Student: The target is a DUF4242 domain-containing protein from Gammaproteobacteria.

Target sequence: MMKNYMVAHTFKSEEHRSKHFEASSQLTPEYMREHMKNDSASFQMNWGNPDEMVTYCWWKAESPAAILEMLGEMAELYHNDIKEMPLVANVAD

Starting nanobody sequence: QVQLVETGGGLVQPGGSLRLSCTASGFNFRFSRMNWVRQAPGKGLEWLSGISSFGNDTYYADSVKGRFTISRDNAKNTLYLQMNSLQPDDTAVYFCAKENIDFIRGRLVPTEIIWGQGTQVTVSS

Tutor: All the structures and binding effects we discuss are computed, not measured.

Student: Numbering sequentially along each chain, the first trial is Arg105Gln, at a CDR3 residue with no steady target contact. Is the variant predicted to bind more strongly or more weakly than the start?

Tutor: Neither, about on par. Glutamine finds no lasting partner either, so the charge seems dispensable. The start remains the running best.

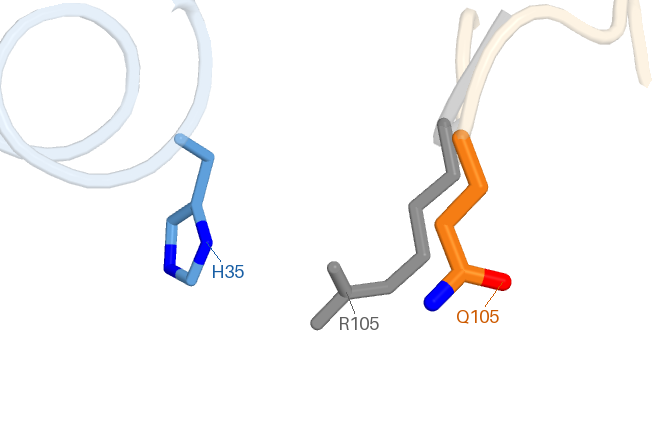
Arg105Gln is shown near target His35, with the old side chain gray, the new one orange and the target blue. Here and below, any dashes link polar atoms that lie close in one sampled model; the description keeps to bonds found in a majority of the models.

Student: In Asn56Asp/Phe103Arg, the CDR2 asparagine touches and hydrogen-bonds to target Glu14, and the CDR3 phenylalanine rests against target Leu71 and Met74. Is the target expected to be bound less tightly afterward?

Tutor: Yes, less tightly, and no reliable pose emerges. Aspartate could repel the glutamate, and arginine puts a charge on a greasy patch, so either could be responsible.

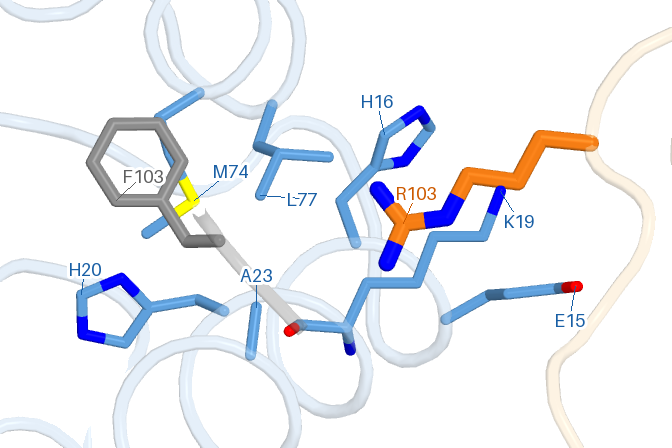
Phe103Arg is overlaid on the earlier design's pose, with target residues including Lys19, Ala23, Met74 and Leu77.

Student: In CDR3, Ile104 grazes target Tyr31, while Arg105 has no steady partner. Ile104Val/Arg105Thr: keep or toss, binding-wise?

Tutor: Toss; predicted binding worsens. The pose is too uncertain for contacts to explain why, though the pair may alter the loop's shape.

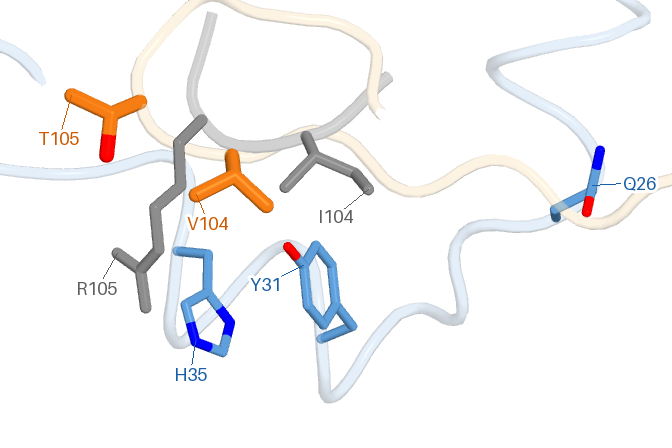
Ile104Val/Arg105Thr is shown with target Gln26, Tyr31 and His35.

Student: CDR3's Asp102 only brushes target Gln26. If Asp102Gln were the only difference from the running best, would binding remain the same?

Tutor: No, it is predicted to increase, making this the running best. The glutamine only skims target Ala23 and Gln26, but neighboring Ile101 gains packing against target Lys19 and a backbone hydrogen bond to Gln26. Removing a negative charge may help the loop settle against this helix, which carries the acidic Glu22.

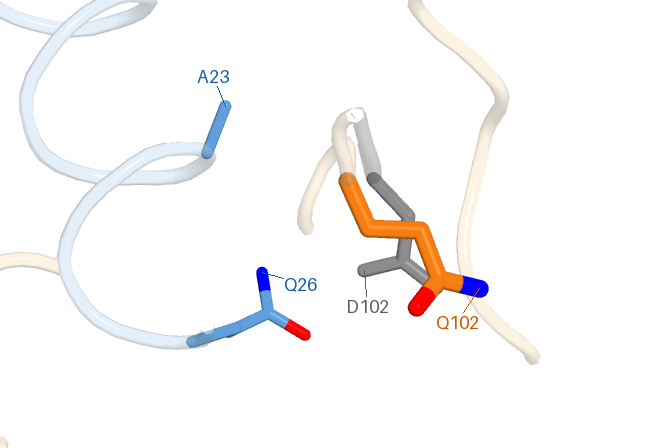
Asp102Gln is shown with target Ala23 and Gln26.

Student: Asn100Arg/Ile104Thr changes CDR3 residues in light contact, the asparagine with target Glu22 and Gln26, the isoleucine with Tyr31. Is this a stronger or weaker binder than the running best?

Tutor: Weaker, by prediction. The arginine just reaches target Gln26 and forms no salt bridge, the threonine has no stable contact, and binder Ile101 comes off target Lys19. Either mutation might unsettle the loop.

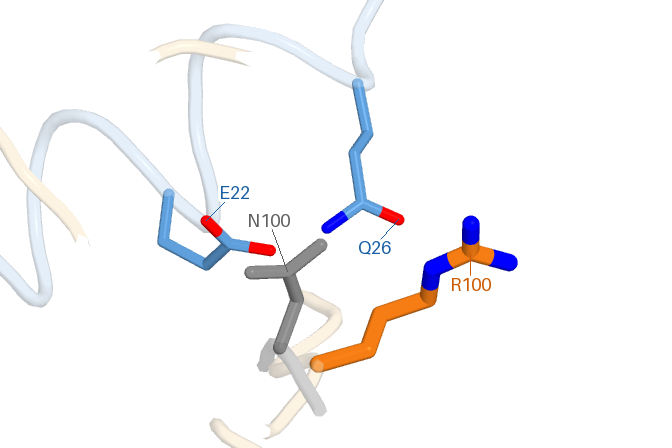
Asn100Arg is shown with target Glu22 and Gln26.

Student: The binder's Arg105 now grazes target Tyr31 and His35. Will the target be bound less tightly after Arg105Pro?

Tutor: No, about equally tightly in the model, so arginine stays. Proline lies against target His35 and Met70, and binder Phe103 gains packing with Ala23 and Met36 plus a backbone hydrogen bond with Ala23. Binder Ile101 loses its bond to target Gln26, perhaps offsetting those gains.

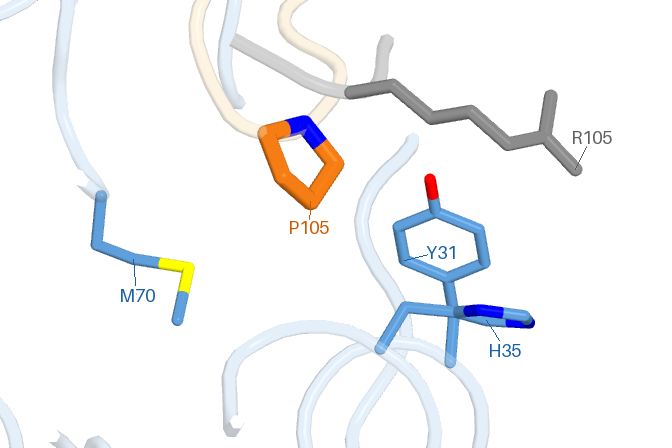
Arg105Pro is shown with target Tyr31, His35 and Met70.

Student: The binder's Phe103 still sits against target Leu71 and Met74. Phe103Val: keep or toss?

Tutor: Toss; predicted binding worsens sharply, with no dependable pose. Valine is hydrophobic too, but probably too short to fill the space the ring occupies.

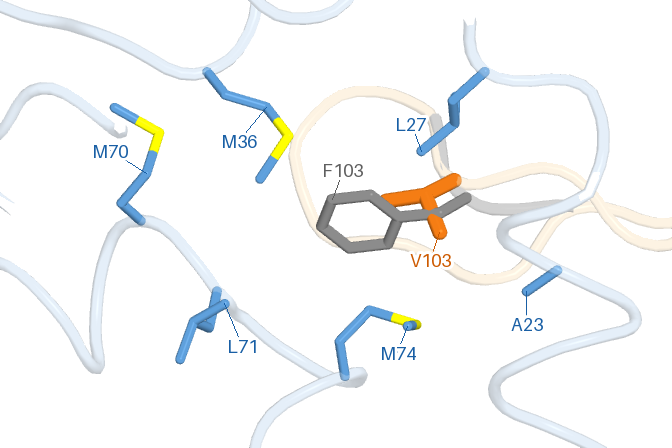
Phe103Val is shown with target residues including Met36, Leu71 and Met74.

Student: CDR3's Gly106 and Leu108 both make backbone hydrogen bonds to target Glu73, and the leucine nestles against Glu73, Met74 and Leu77. With Gly106Ala/Leu108Gln as the only difference, would binding remain the same?

Tutor: No, it is expected to fall greatly, and the binder cannot be placed with confidence. Alanine may strain a turn that suits glycine, or polar glutamine may fit the oily patch poorly; the trial cannot separate these.

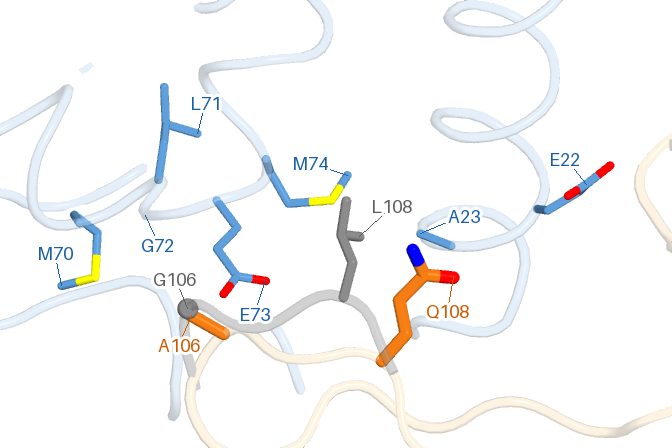
Gly106Ala/Leu108Gln is shown with target residues including Gly72, Glu73 and Met74.

Student: Phe103Leu puts leucine where the ring meets target Leu71 and Met74. Stronger or weaker than the running best?

Tutor: Weaker, the prediction says. Leucine keeps target Met74 but loses Leu71, and binder Ile101 slips off target Lys19. The penalty is milder than with valine, suggesting that hydrophobic reach matters here.

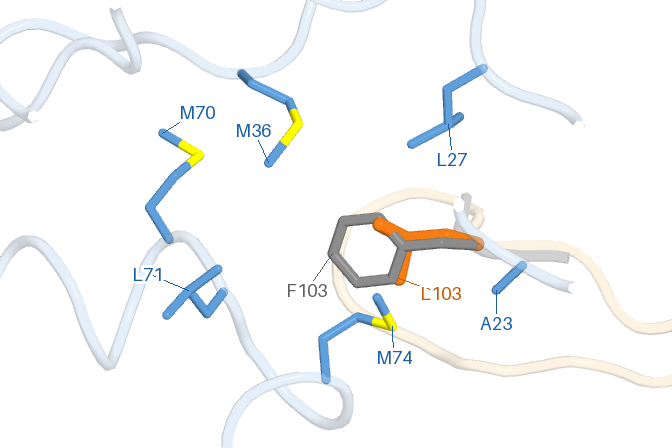
Phe103Leu is shown with target residues including Met36, Leu71 and Met74.

Student: CDR1's Arg33 now leans on target Glu22 and makes a backbone hydrogen bond to it, and CDR2's Ser53 hydrogen-bonds to it too. Will the target be bound less tightly after Arg33Lys/Ser53Ala?

Tutor: No, more tightly as modelled, and both mutations join the running best. Lysine hardly contacts target Glu22, while alanine fits against Ser18 and Glu22 with backbone hydrogen bonds to both. Binder Phe54 gains packing with target Pro50, and binder Gln102 with target Gln26, though binder Ile101 loses its bond there. A snugger CDR2 may be the reason, but neither mutation is tested alone.

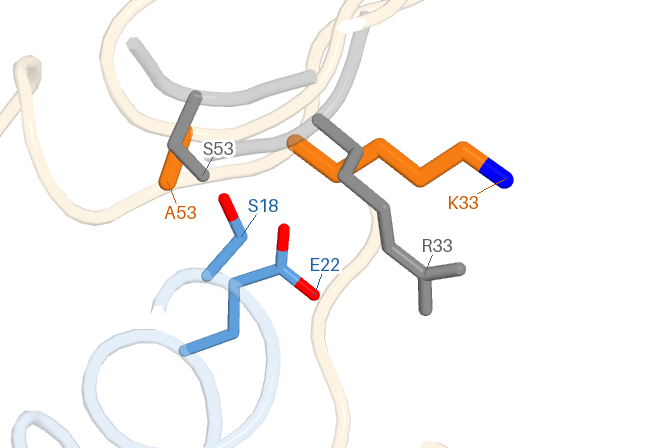
Arg33Lys/Ser53Ala is shown with target Ser18 and Glu22.

Student: CDR2's Phe54 lies against target Arg17, Ser18, Phe21 and Pro50, while CDR3's Asn100 skims target Glu22 and Gln26. Phe54Leu/Asn100Ile: keep or toss?

Tutor: Toss; computed binding is far worse. Leucine meets target Glu14 instead, and isoleucine only brushes Gln26. Binder Arg30, Phe31 and Ala53 lose packing with target Pro50, Ser25 and Ser18, respectively. Binder Phe31 picks up target Ser18, and binder Ser32 and Lys98 engage target Glu22. This looks like a shift to a poorer fit, which either mutation could cause.

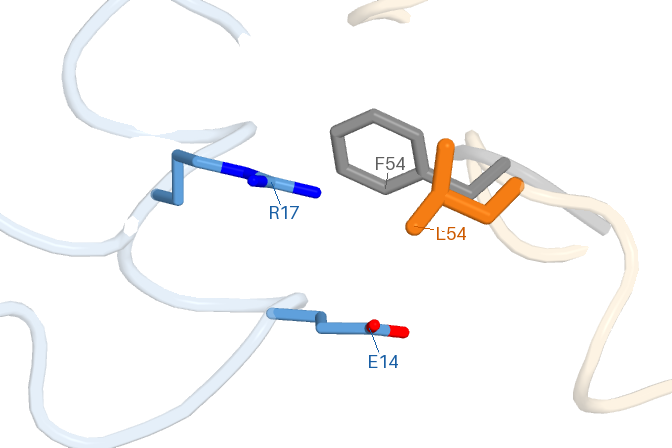
Phe54Leu is shown with target Glu14 and Arg17, the old binder overlaid on the new pose.

Student: Ser52Leu/Phe54Ile replaces that same ring, along with a CDR2 serine that lightly touches target Ser18 and Glu22. With only this difference, would binding remain the same?

Tutor: No, it is predicted to increase, and this becomes the running best. Leucine rests on target Glu15 and Ser18, while isoleucine retains Arg17, Phe21 and Pro50. Binder Ile101 gains backbone hydrogen bonds to target Glu22 and Gln26, although binder Gln102 eases off Gln26 and binder Asp57 nears the like-charged target Glu14. The pair plausibly covers more of the helix while preserving the hydrophobic contact.

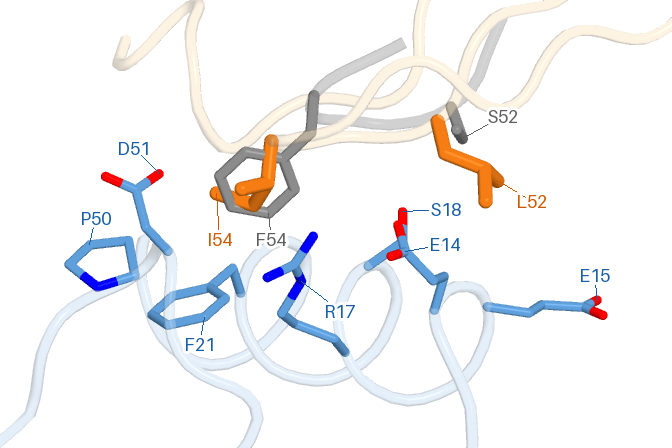
Ser52Leu/Phe54Ile is shown with target residues including Glu15, Arg17, Ser18, Phe21 and Pro50.

Student: CDR3's Thr111 just reaches target Gln26. Is the Thr111Val variant a stronger or weaker binder than the running best?

Tutor: Weaker, by prediction. Valine makes no steady contact, and binder Ile101 loses its backbone bonds to target Glu22 and Gln26. Ile101 replaces binder Asn100 against that glutamate, and the binder's acidic Glu99 comes close to it. Since valine resembles threonine in shape, the hydroxyl may help position the loop.

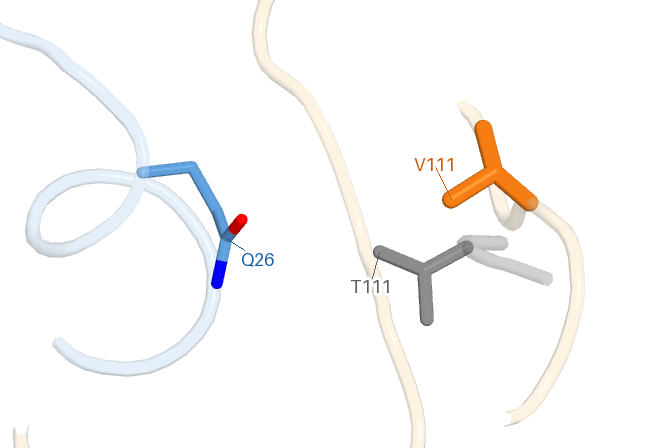
Thr111Val is shown with target Gln26.

Student: Binder Gln102 skims target Ala23 and Gln26, while binder Leu108 covers target Glu73, Met74 and Leu77. Will the target be bound less tightly after Gln102Met/Leu108Asn?

Tutor: Yes, far less tightly in the model. Methionine keeps the same light contacts, while asparagine retains the backbone bond to target Glu73 but none of the packing. Binder Phe103 gains contacts with target Ala23 and Leu27, but the loop loses others with Lys19 and Glu22. Uncovering the hydrophobic patch is a plausible cause, though not isolated here.

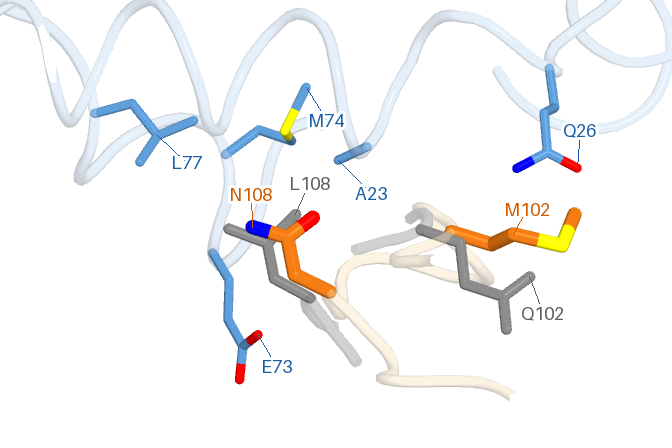
Gln102Met/Leu108Asn is shown with target Ala23, Gln26, Glu73, Met74 and Leu77.

Student: Gln102Phe changes only that glutamine beside target Ala23 and Gln26. Keep or toss?

Tutor: Either. Predicted binding is essentially unaffected, so glutamine stays. The ring leans on target Gln26, while contacts around Glu22 reshuffle and binder Ile101 loses its backbone bond there. Such different side chains doing equally well suggests that the earlier gain comes from removing aspartate.

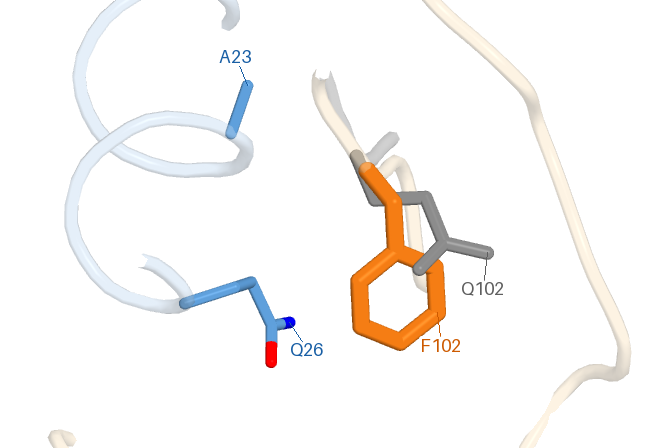
Gln102Phe is shown with target Ala23 and Gln26.

Student: CDR2's Asp57 touches the like-charged target Glu14, and CDR3's Gly106 bonds backbone to backbone with target Glu73. If Asp57Glu/Gly106Asp were the only difference, would binding remain the same?

Tutor: No, it is expected to decrease. Both positions keep those contacts, but binder Asn100 comes off target Glu22, and binder Ile101 trades its bond there for packing. The cause is unclear, although the pair preserves one possible repulsion and may add another near target Glu73.

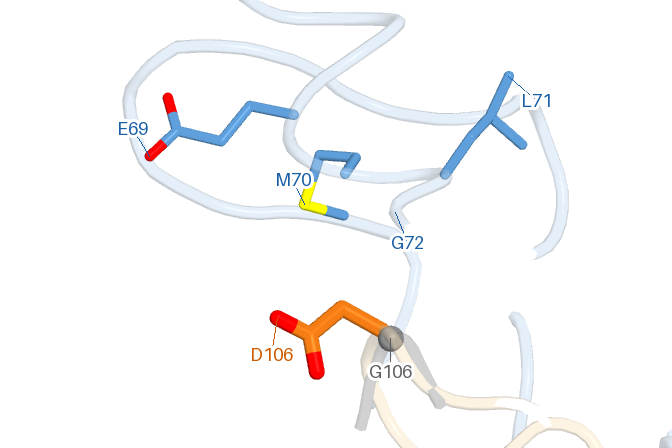
Gly106Asp is shown with target Glu69, Met70, Leu71 and Gly72.

Student: Leu108Phe enlarges the side chain lying on target Glu73, Met74 and Leu77. Stronger or weaker than the running best?

Tutor: Neither, about on par as computed, so leucine stays. The ring keeps those contacts and adds target Lys19 and Ala23, but binder Phe103 loses target Leu71, and the loop loses a backbone bond to Glu22. The site seems to accept extra hydrophobic bulk without rewarding it.

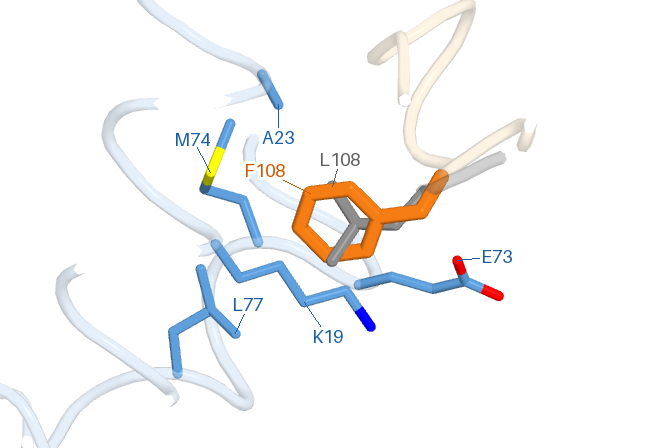
Leu108Phe is shown with target Lys19, Ala23, Glu73, Met74 and Leu77.

Student: CDR3's Ile101 sits against target Lys19 and Ala23, with backbone hydrogen bonds to Glu22 and Gln26. Will the target be bound less tightly after Ile101Ser?

Tutor: Yes, predicted binding is much weaker. Serine keeps only the bond to target Gln26. Binder Phe103 moves from target Leu71 to Ala23 and Leu27, and binder Gly106 loses its bond with target Glu73. Isoleucine's bulk probably braces the whole loop.

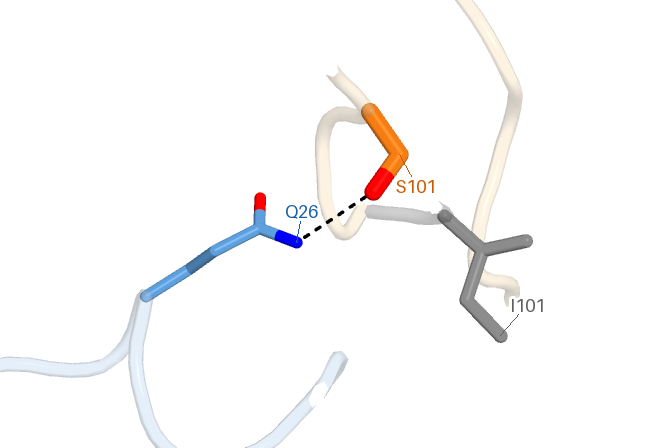
Ile101Ser is shown with target Gln26, the old binder overlaid on the new pose.

Student: Which design ranks best overall?

Tutor: The one carrying Arg33Lys/Ser52Leu/Ser53Ala/Phe54Ile/Asp102Gln. It is predicted to bind far better than the start, with moderate confidence in the modelled interface.

Final sequence: QVQLVETGGGLVQPGGSLRLSCTASGFNFRFSKMNWVRQAPGKGLEWLSGILAIGNDTYYADSVKGRFTISRDNAKNTLYLQMNSLQPDDTAVYFCAKENIQFIRGRLVPTEIIWGQGTQVTVSS

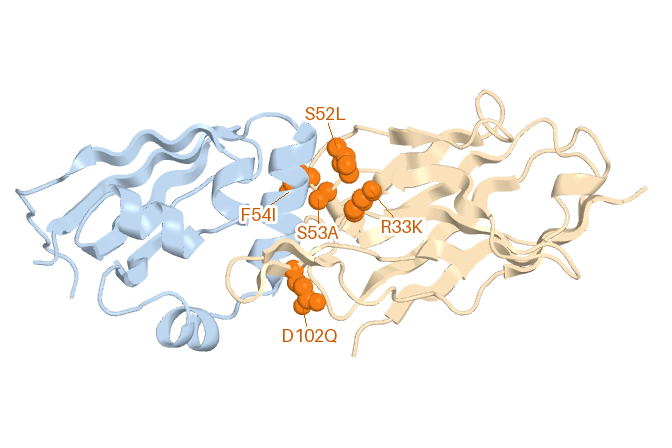
The whole final complex is shown with the target pale blue, the binder pale orange and side chains that differ from the start as orange spheres.

Student: So what does this target want from a binder?

Tutor: The predictions favor large hydrophobic side chains in CDR3: isoleucine at 101 against target Lys19 and Ala23, phenylalanine at 103 against target Met36, Leu71 and Met74, and leucine or phenylalanine at 108 against target Met74 and Leu77. Target Glu73 is held by backbone hydrogen bonds from binder Gly106 and Leu108 and a salt bridge from binder Arg107.

In CDR2 they favor Leu52, Ala53 and Ile54, nonpolar residues covering target Glu15, Arg17, Ser18, Phe21 and Pro50, though these and binder Lys33 are supported only by paired mutations. In CDR1, Arg30 pairs with target Asp51 and Phe31 covers target Phe21, Ser25 and Pro50, but like binder Arg107 they are never varied.

Binder position 105 tolerates glutamine or proline, and 102 does better with glutamine or phenylalanine than with aspartate. The predictions argue against shrinking 103, putting serine at 101 or removing the hydroxyl at 111. Less directly, through paired mutations, they also argue against making 108 polar or replacing binder Asn100, Ile104 or Gly106.